Q: A tryptophan lies on a strand at the binding site of the target, a retroviral aspartyl protease from a Nitrospirota bacterium. The target reads: MSTFTTRIRVSYPARPSASREIELVVDTGATLTKLPSELLADLGITPTSKKQMVLADSSIITREAGHAWIAIDGTADLVPVSFGARGEPPLLGATALEILGFVVDPIDQKLVPRPLRDK

The starting design, a 65-residue minibinder, reads: NNEDEELEGLSEEEWLKMMQKSVERMLRRLRRGELPLRSEEQRRELIEMEEDFLKEVKKELKKLQ

Backbone model:
């Protein structure tokens, strides 16, 4: 059983001093990071697109998406996020980990920095 | 300090420039297939999303310059 949480800082890109910290489950099976819609709205982050999501049972839903500035341990970058409905647990997804340069250590249940593949 | 690890203390213009740089880097990675995506359609949808967002960032940056 390797479910763990981590703490991230979320901000609106143009207003870095207005940030929120949130603790969320790290889920490498989720493509996009999912953040509470209320948290994103409080930060002034509005959706810029809608994305169809394929759920585990092969059903398809439509979900709003946008961008948030996400920081972990002094590493920060712009991350595409989906807007989670009320009551849905927030998740830190695979693209956020790749963008920020982290991998999961499942034994120690933590994020470990990894150099980005980019020149 | 030598590390640019946080955004506190940056002007709005510096923030927008960092966002522009981040989106451009993400677009390069998406076009090269370097992000963990499940399908080519998903990659194309994200590229379109990021291109549209880049236009918005550039527009906001012009308002400050």
């Amino acid at each position: 059983m390797s479910t763990f949480t981590t703490r991230i800082r979320v901000s609106y890109p143009a207003r870095p001093s207005a940030s929120r910290e949130i603790e969320l489950v790290v889920d490498t099976g989720a493509t996009l990071t999912k953040l509470p819609s209320e948290l994103l709205a409080d930060l002034g982050i509005t959706p810029t697109s809608k994305k169809q999501m394929v759920l585990a049972d092969s059903s398809i839903i439509t979900r709003e998406a946008g961008h948030a500035w996400i920081a972990i341990d002094g590493t920060a970058d712009l991350v595409p996020v989906s807007f989670g409905a009320r009551g849905e647990p927030p998740l830190l997804g695979a693209t956020a980990l790749e963008i920020l340069g982290f991998v999961v250590d499942p034994i120690d249940q933590k994020l470990v920095p990894r150099p980005l593949r980019d020149k | 300090n030598n590390e640019d690890e946080e955004l506190e203390g940056l002007s709005e213009e510096e923030w927008l420039k960092m966002m522009q740089k981040s989106v451009e880097r993400m677009l390069r990675r998406l076009r090269r297939g370097e992000l963990p995506l499940r399908s080519e359609e998903q990659r194309r949808e994200l590229i379109e999303m990021e291109e549209d967002f880049l236009k918005e960032v550039k527009k906001e940056l012009k308002k400050l310059q």

How do they meet?

A: Binder helix 2 runs past that tryptophan, target W69, and reaches target D77 and E98, while helix 3 lies against target H67. Nothing here is measured: structures and binding effects all come from a model. Each mutant is made from and compared with the incumbent, the best design so far.

Q: What is the verdict on binder mutations W15Y and M19V together?

A: Neutral; predicted binding is flat. Y15 hydrogen-bonds to the target's P13 backbone but gives up target W69, and the shorter V19 loses target L78. Gains and losses may cancel.

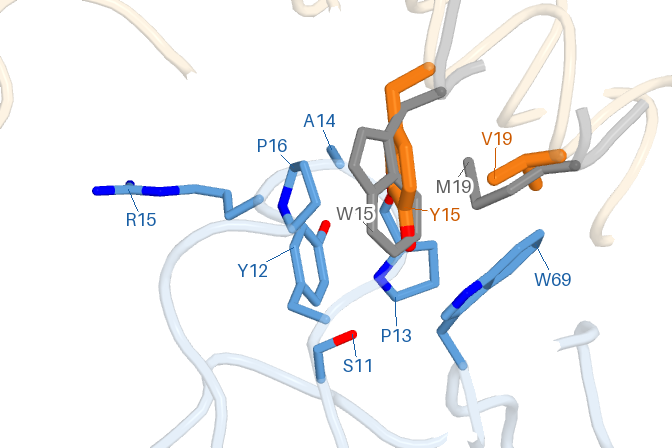
W15Y and M19V near target P13, P16 and W69, with old side chains gray, new ones orange and target residues blue. In every panel, a dashed line is a polar contact in that particular model; some don't hold up in repeat predictions, and the text doesn't count them.

Q: Where does E12D stand against the incumbent?

A: Level, as modelled. The shorter acid on helix 2 no longer reaches target A14, a contact that seems dispensable.

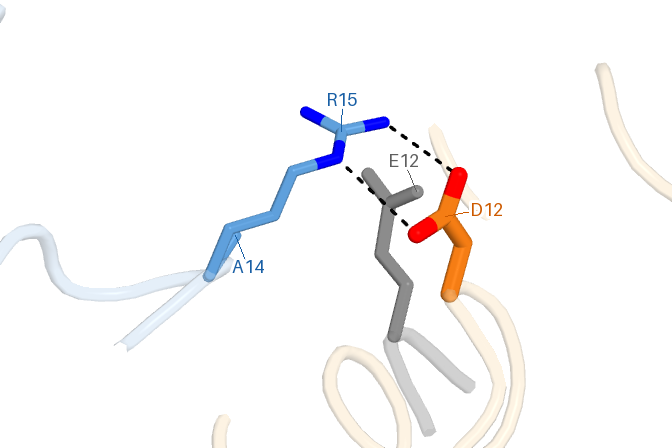
E12D beside target A14 and R15.

Q: Is L7I an upgrade?

A: No, a predicted sideways move. On helix 1, leucine rests against target W69, while isoleucine makes no lasting contact. This design apparently depends little on it.

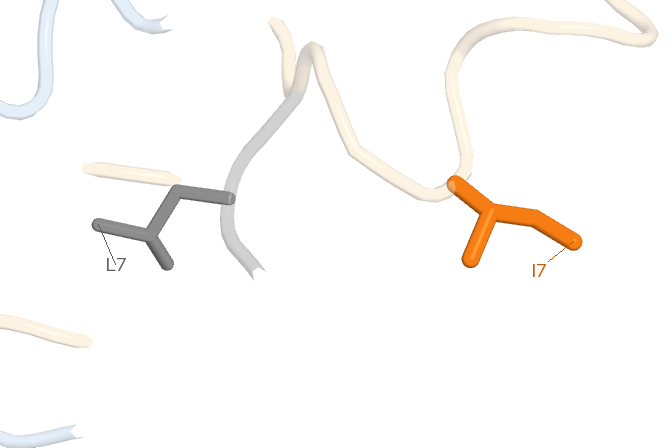
L7I, with the old binder laid onto the new pose and no target residue near enough to draw.

Q: Does R38P strengthen binding?

A: No, it is expected to match the incumbent. The loop arginine hydrogen-bonds to the target's G29 backbone. Proline cannot donate that bond and only grazes target T31, at no evident cost.

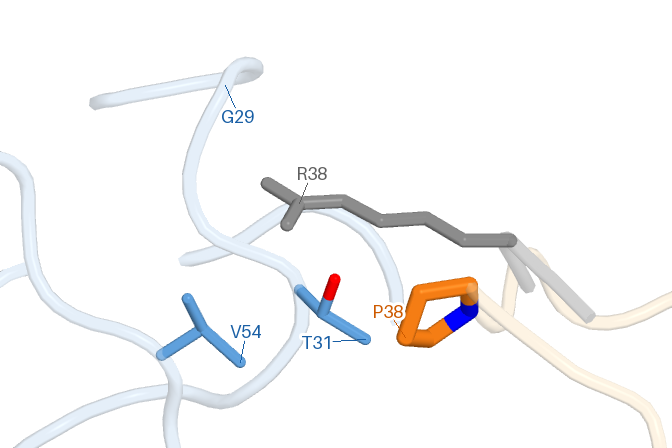
R38P near target G29, T31 and V54.

Q: Is E45R with F53N an improvement or a regression?

A: A large predicted regression, with no reliable bound arrangement. Both sit on helix 3, where E45 brushes target K51 and F53 lies against target H67 and L78. Trading that ring for a small polar group plausibly removes an anchor, but arginine near a lysine could also hurt.

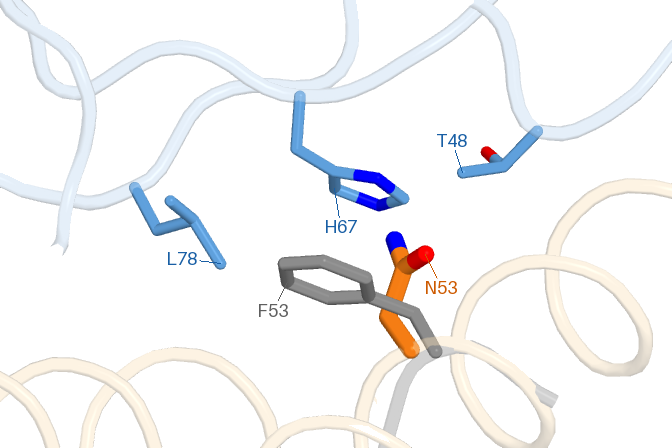
F53N near target T48, H67 and L78, with the mutant laid onto the earlier design's pose.

Q: Would W15R be a step backward?

A: No, a large step forward in the prediction, making it the incumbent. Arginine leaves target W69, keeps target P13 and P16, and hydrogen-bonds to the P13 backbone. Binder L7 now spans all three, and binder M19 gains target Y12. Tyrosine makes that bond too, without a gain alongside M19V, so the benefit may lie in how the neighbours settle around a slimmer side chain.

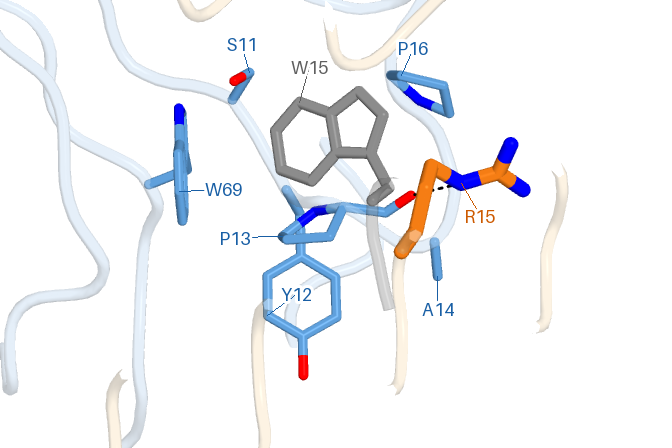
W15R among target Y12, P13, P16 and W69.

Q: How do you rate E34L with P36V?

A: Unfavourable; computed binding falls. In the binder's loop, P36 nestles against target A94, T95 and E98, whereas valine only skims E98. Position 34 loses its faint touch on E98 too. Losing proline's rigidity may matter, but neither mutation is isolated.

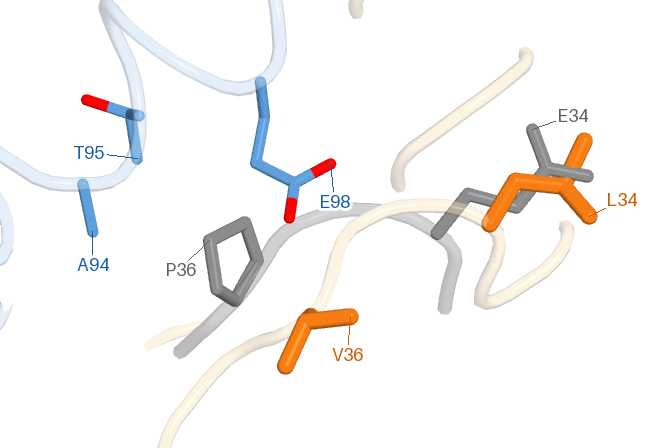
P36V and E34L near target A94, T95 and E98.

Q: Where does L7I stand on this incumbent?

A: Behind it, by prediction. Isoleucine keeps target P16 and W69 but swaps P13 for A14, and binder R15 stops resting on both prolines. Branching near the backbone seems to disturb a cluster that the starting design lacks.

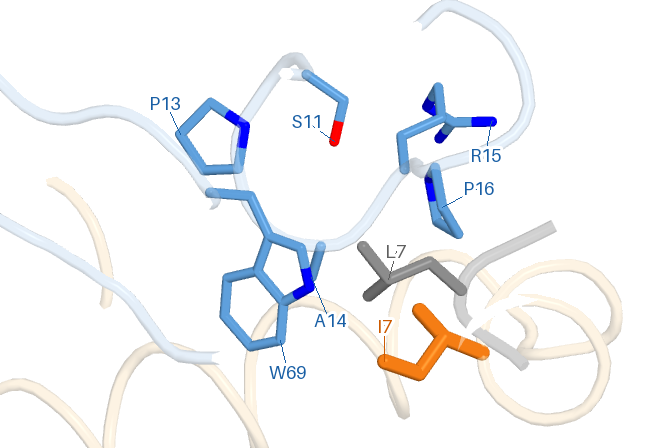
L7I among target P13, A14, P16 and W69.

Q: Is L7E an upgrade?

A: No, a modelled downgrade. Glutamate loses target P13 and W69 and scarcely reaches P16. A charged group probably suits these nonpolar rings poorly.

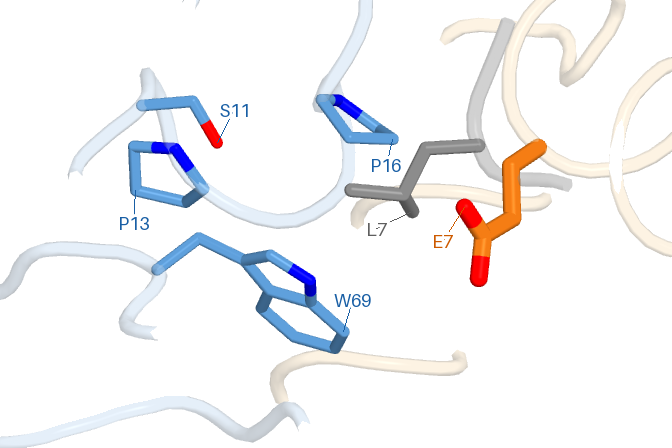
L7E near target P13, P16 and W69.

Q: Does M26A give stronger binding?

A: No, predicted binding weakens. Methionine reaches from helix 2 to target P80 and I99. Alanine reaches neither, presumably leaving that hydrophobic patch poorly covered.

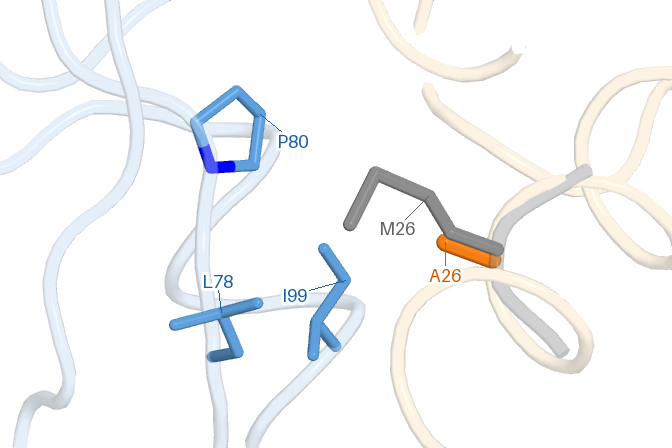
M26A near target L78, P80 and I99.

Q: Is L7M an improvement or a regression?

A: Neither; it is computed to be on par. Methionine retains target P13, P16 and W69, suggesting that a nonpolar chain able to reach all three suffices.

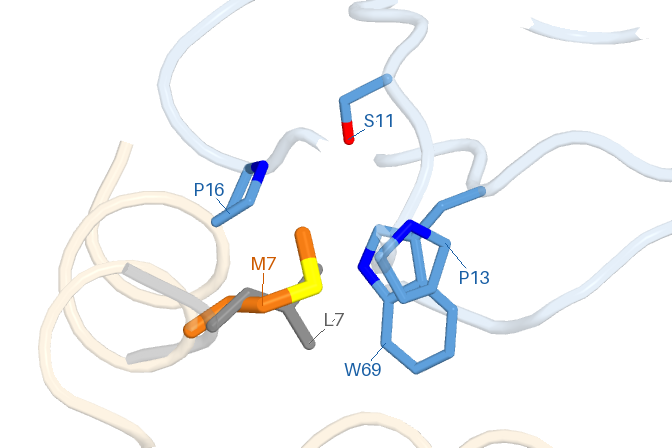
L7M beside target P13, P16 and W69.

Q: Would E8M with M49I be a step backward?

A: No, a predicted step forward, and both pass into the incumbent. On helix 1, M8 only brushes target P16, where glutamate meets P16 and S17. On helix 3, I49 keeps target A65 but drops G66 and H67. The binder shifts, bringing its M18, M19 and L46 onto target P13, L78 and T31 respectively. That reseating may explain the gain, though neither mutation can claim it alone.

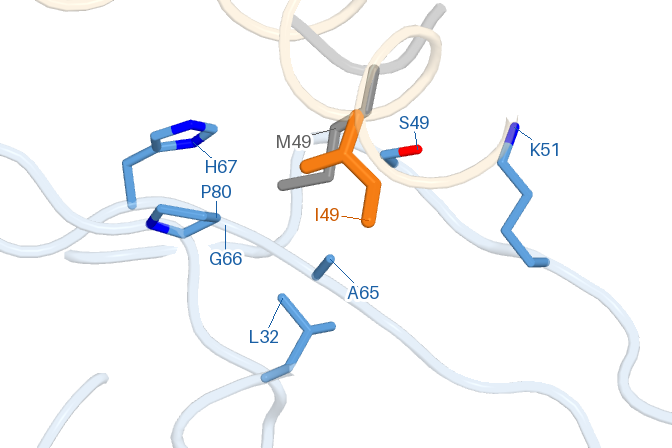
M49I near target A65, G66 and H67.

Q: What is your verdict on D4L?

A: Neutral, with modelled binding unchanged. Aspartate on helix 1 has no stable partner, and leucine finds target P16. Binder L7 and R15 already cover that proline, so more may add little.

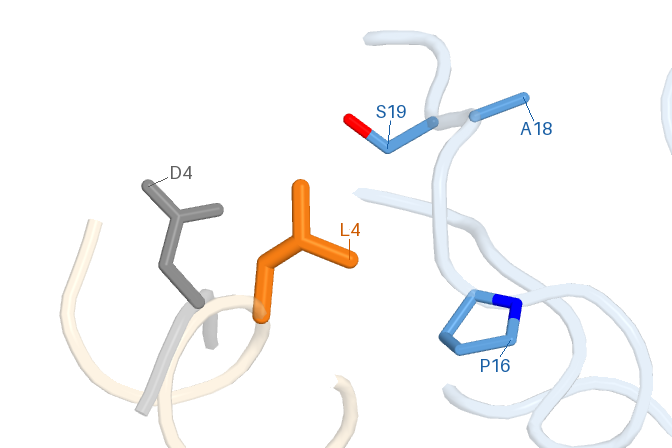
D4L near target P16, A18 and S19.

Q: How does Q42A compare with the incumbent?

A: It is predicted to draw level. Alanine on helix 3 gives up glutamine's hydrogen bond to target T31, a bond that water could perhaps make equally well.

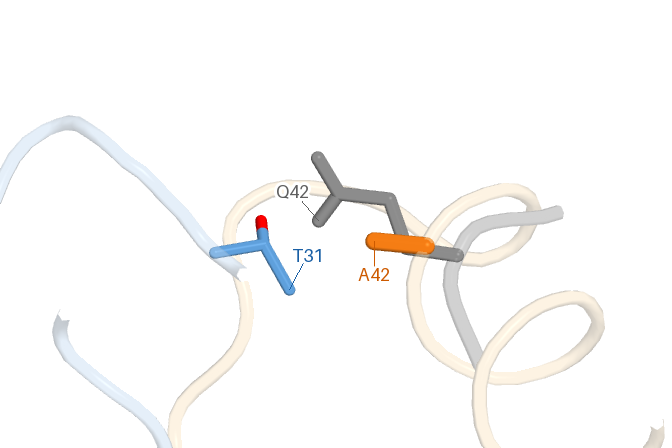
Q42A beside target T31.

Q: Is L37M an upgrade?

A: No, the expected move is sideways. The loop leucine hardly meets target T31 and methionine finds no regular partner, so little changes.

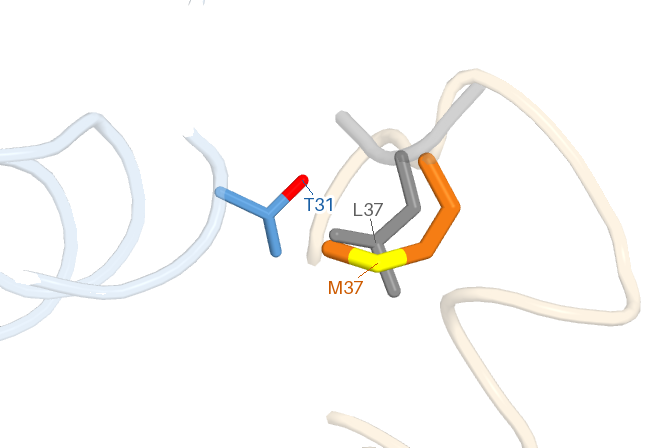
L37M near target T31.

Q: Does S22R bring stronger binding?

A: No, computed binding matches the incumbent's. On helix 2, arginine replaces serine's hydrogen bond to target D77 with a salt bridge and adds target W69. Binder F53 meanwhile loses target L78, which may offset that.

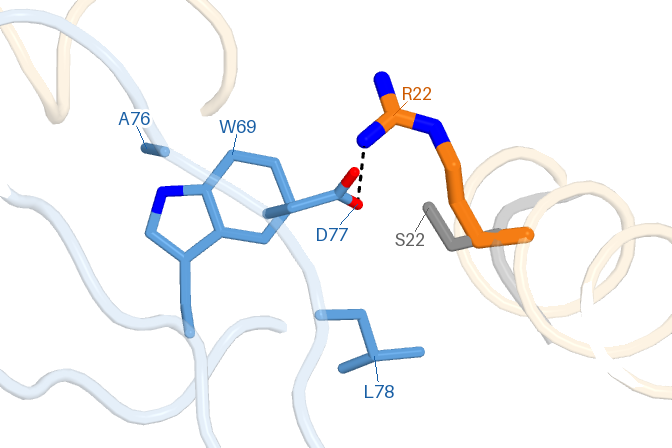
S22R among target W69, D77 and L78.

Q: Is G9N with P36K an improvement or a regression?

A: Neither; the prediction is on par. Position 9, on helix 1, stays clear of the target. Lysine at 36 merely grazes target E98, without a salt bridge. Proline by now touches only E98, which may be why replacing it is tolerated here.

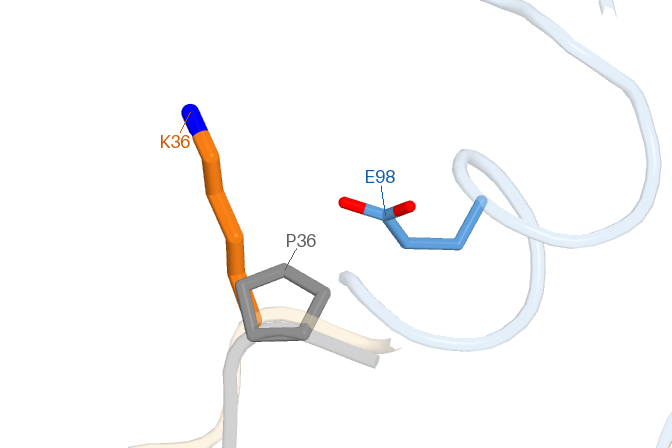
P36K beside target E98.

Q: Which design is best overall?

A: The one carrying E8M, W15R and M49I, predicted to bind far better than the start, with a confidently modelled interface: NNEDEELMGLSEEERLKMMQKSVERMLRRLRRGELPLRSEEQRRELIEIEEDFLKEVKKELKKLQ

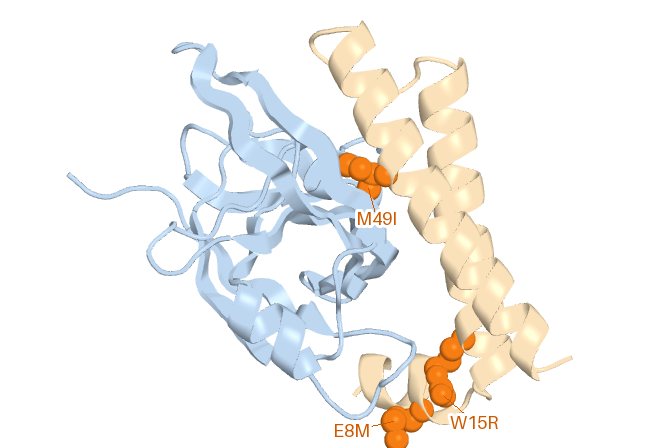
The final complex, with the target pale blue, the binder pale orange and side chains that differ from the start as orange spheres.

Q: What does this target want from a binder?

A: The predictions favour covering the target's P13 and P16 with arginine at binder position 15 and leucine or methionine at 7. They favour a long hydrophobic side chain at 26, against target I99, and isoleucine at 49 together with methionine at 8. Binder M18 and M19 cover target W69 and L78, and F53, against target H67 and L78, looks worth keeping.

On the polar side, binder position 22 can meet target D77 with serine or arginine. Binder R25, R29 and E48 form salt bridges with target D77, E98 and K51 respectively, though none is varied here. Extra contacts from positions 4 and 22 bring no predicted gain. The changes to avoid are glutamate or isoleucine at 7 once R15 is present, alanine at 26, and the pairs E45R with F53N and E34L with P36V.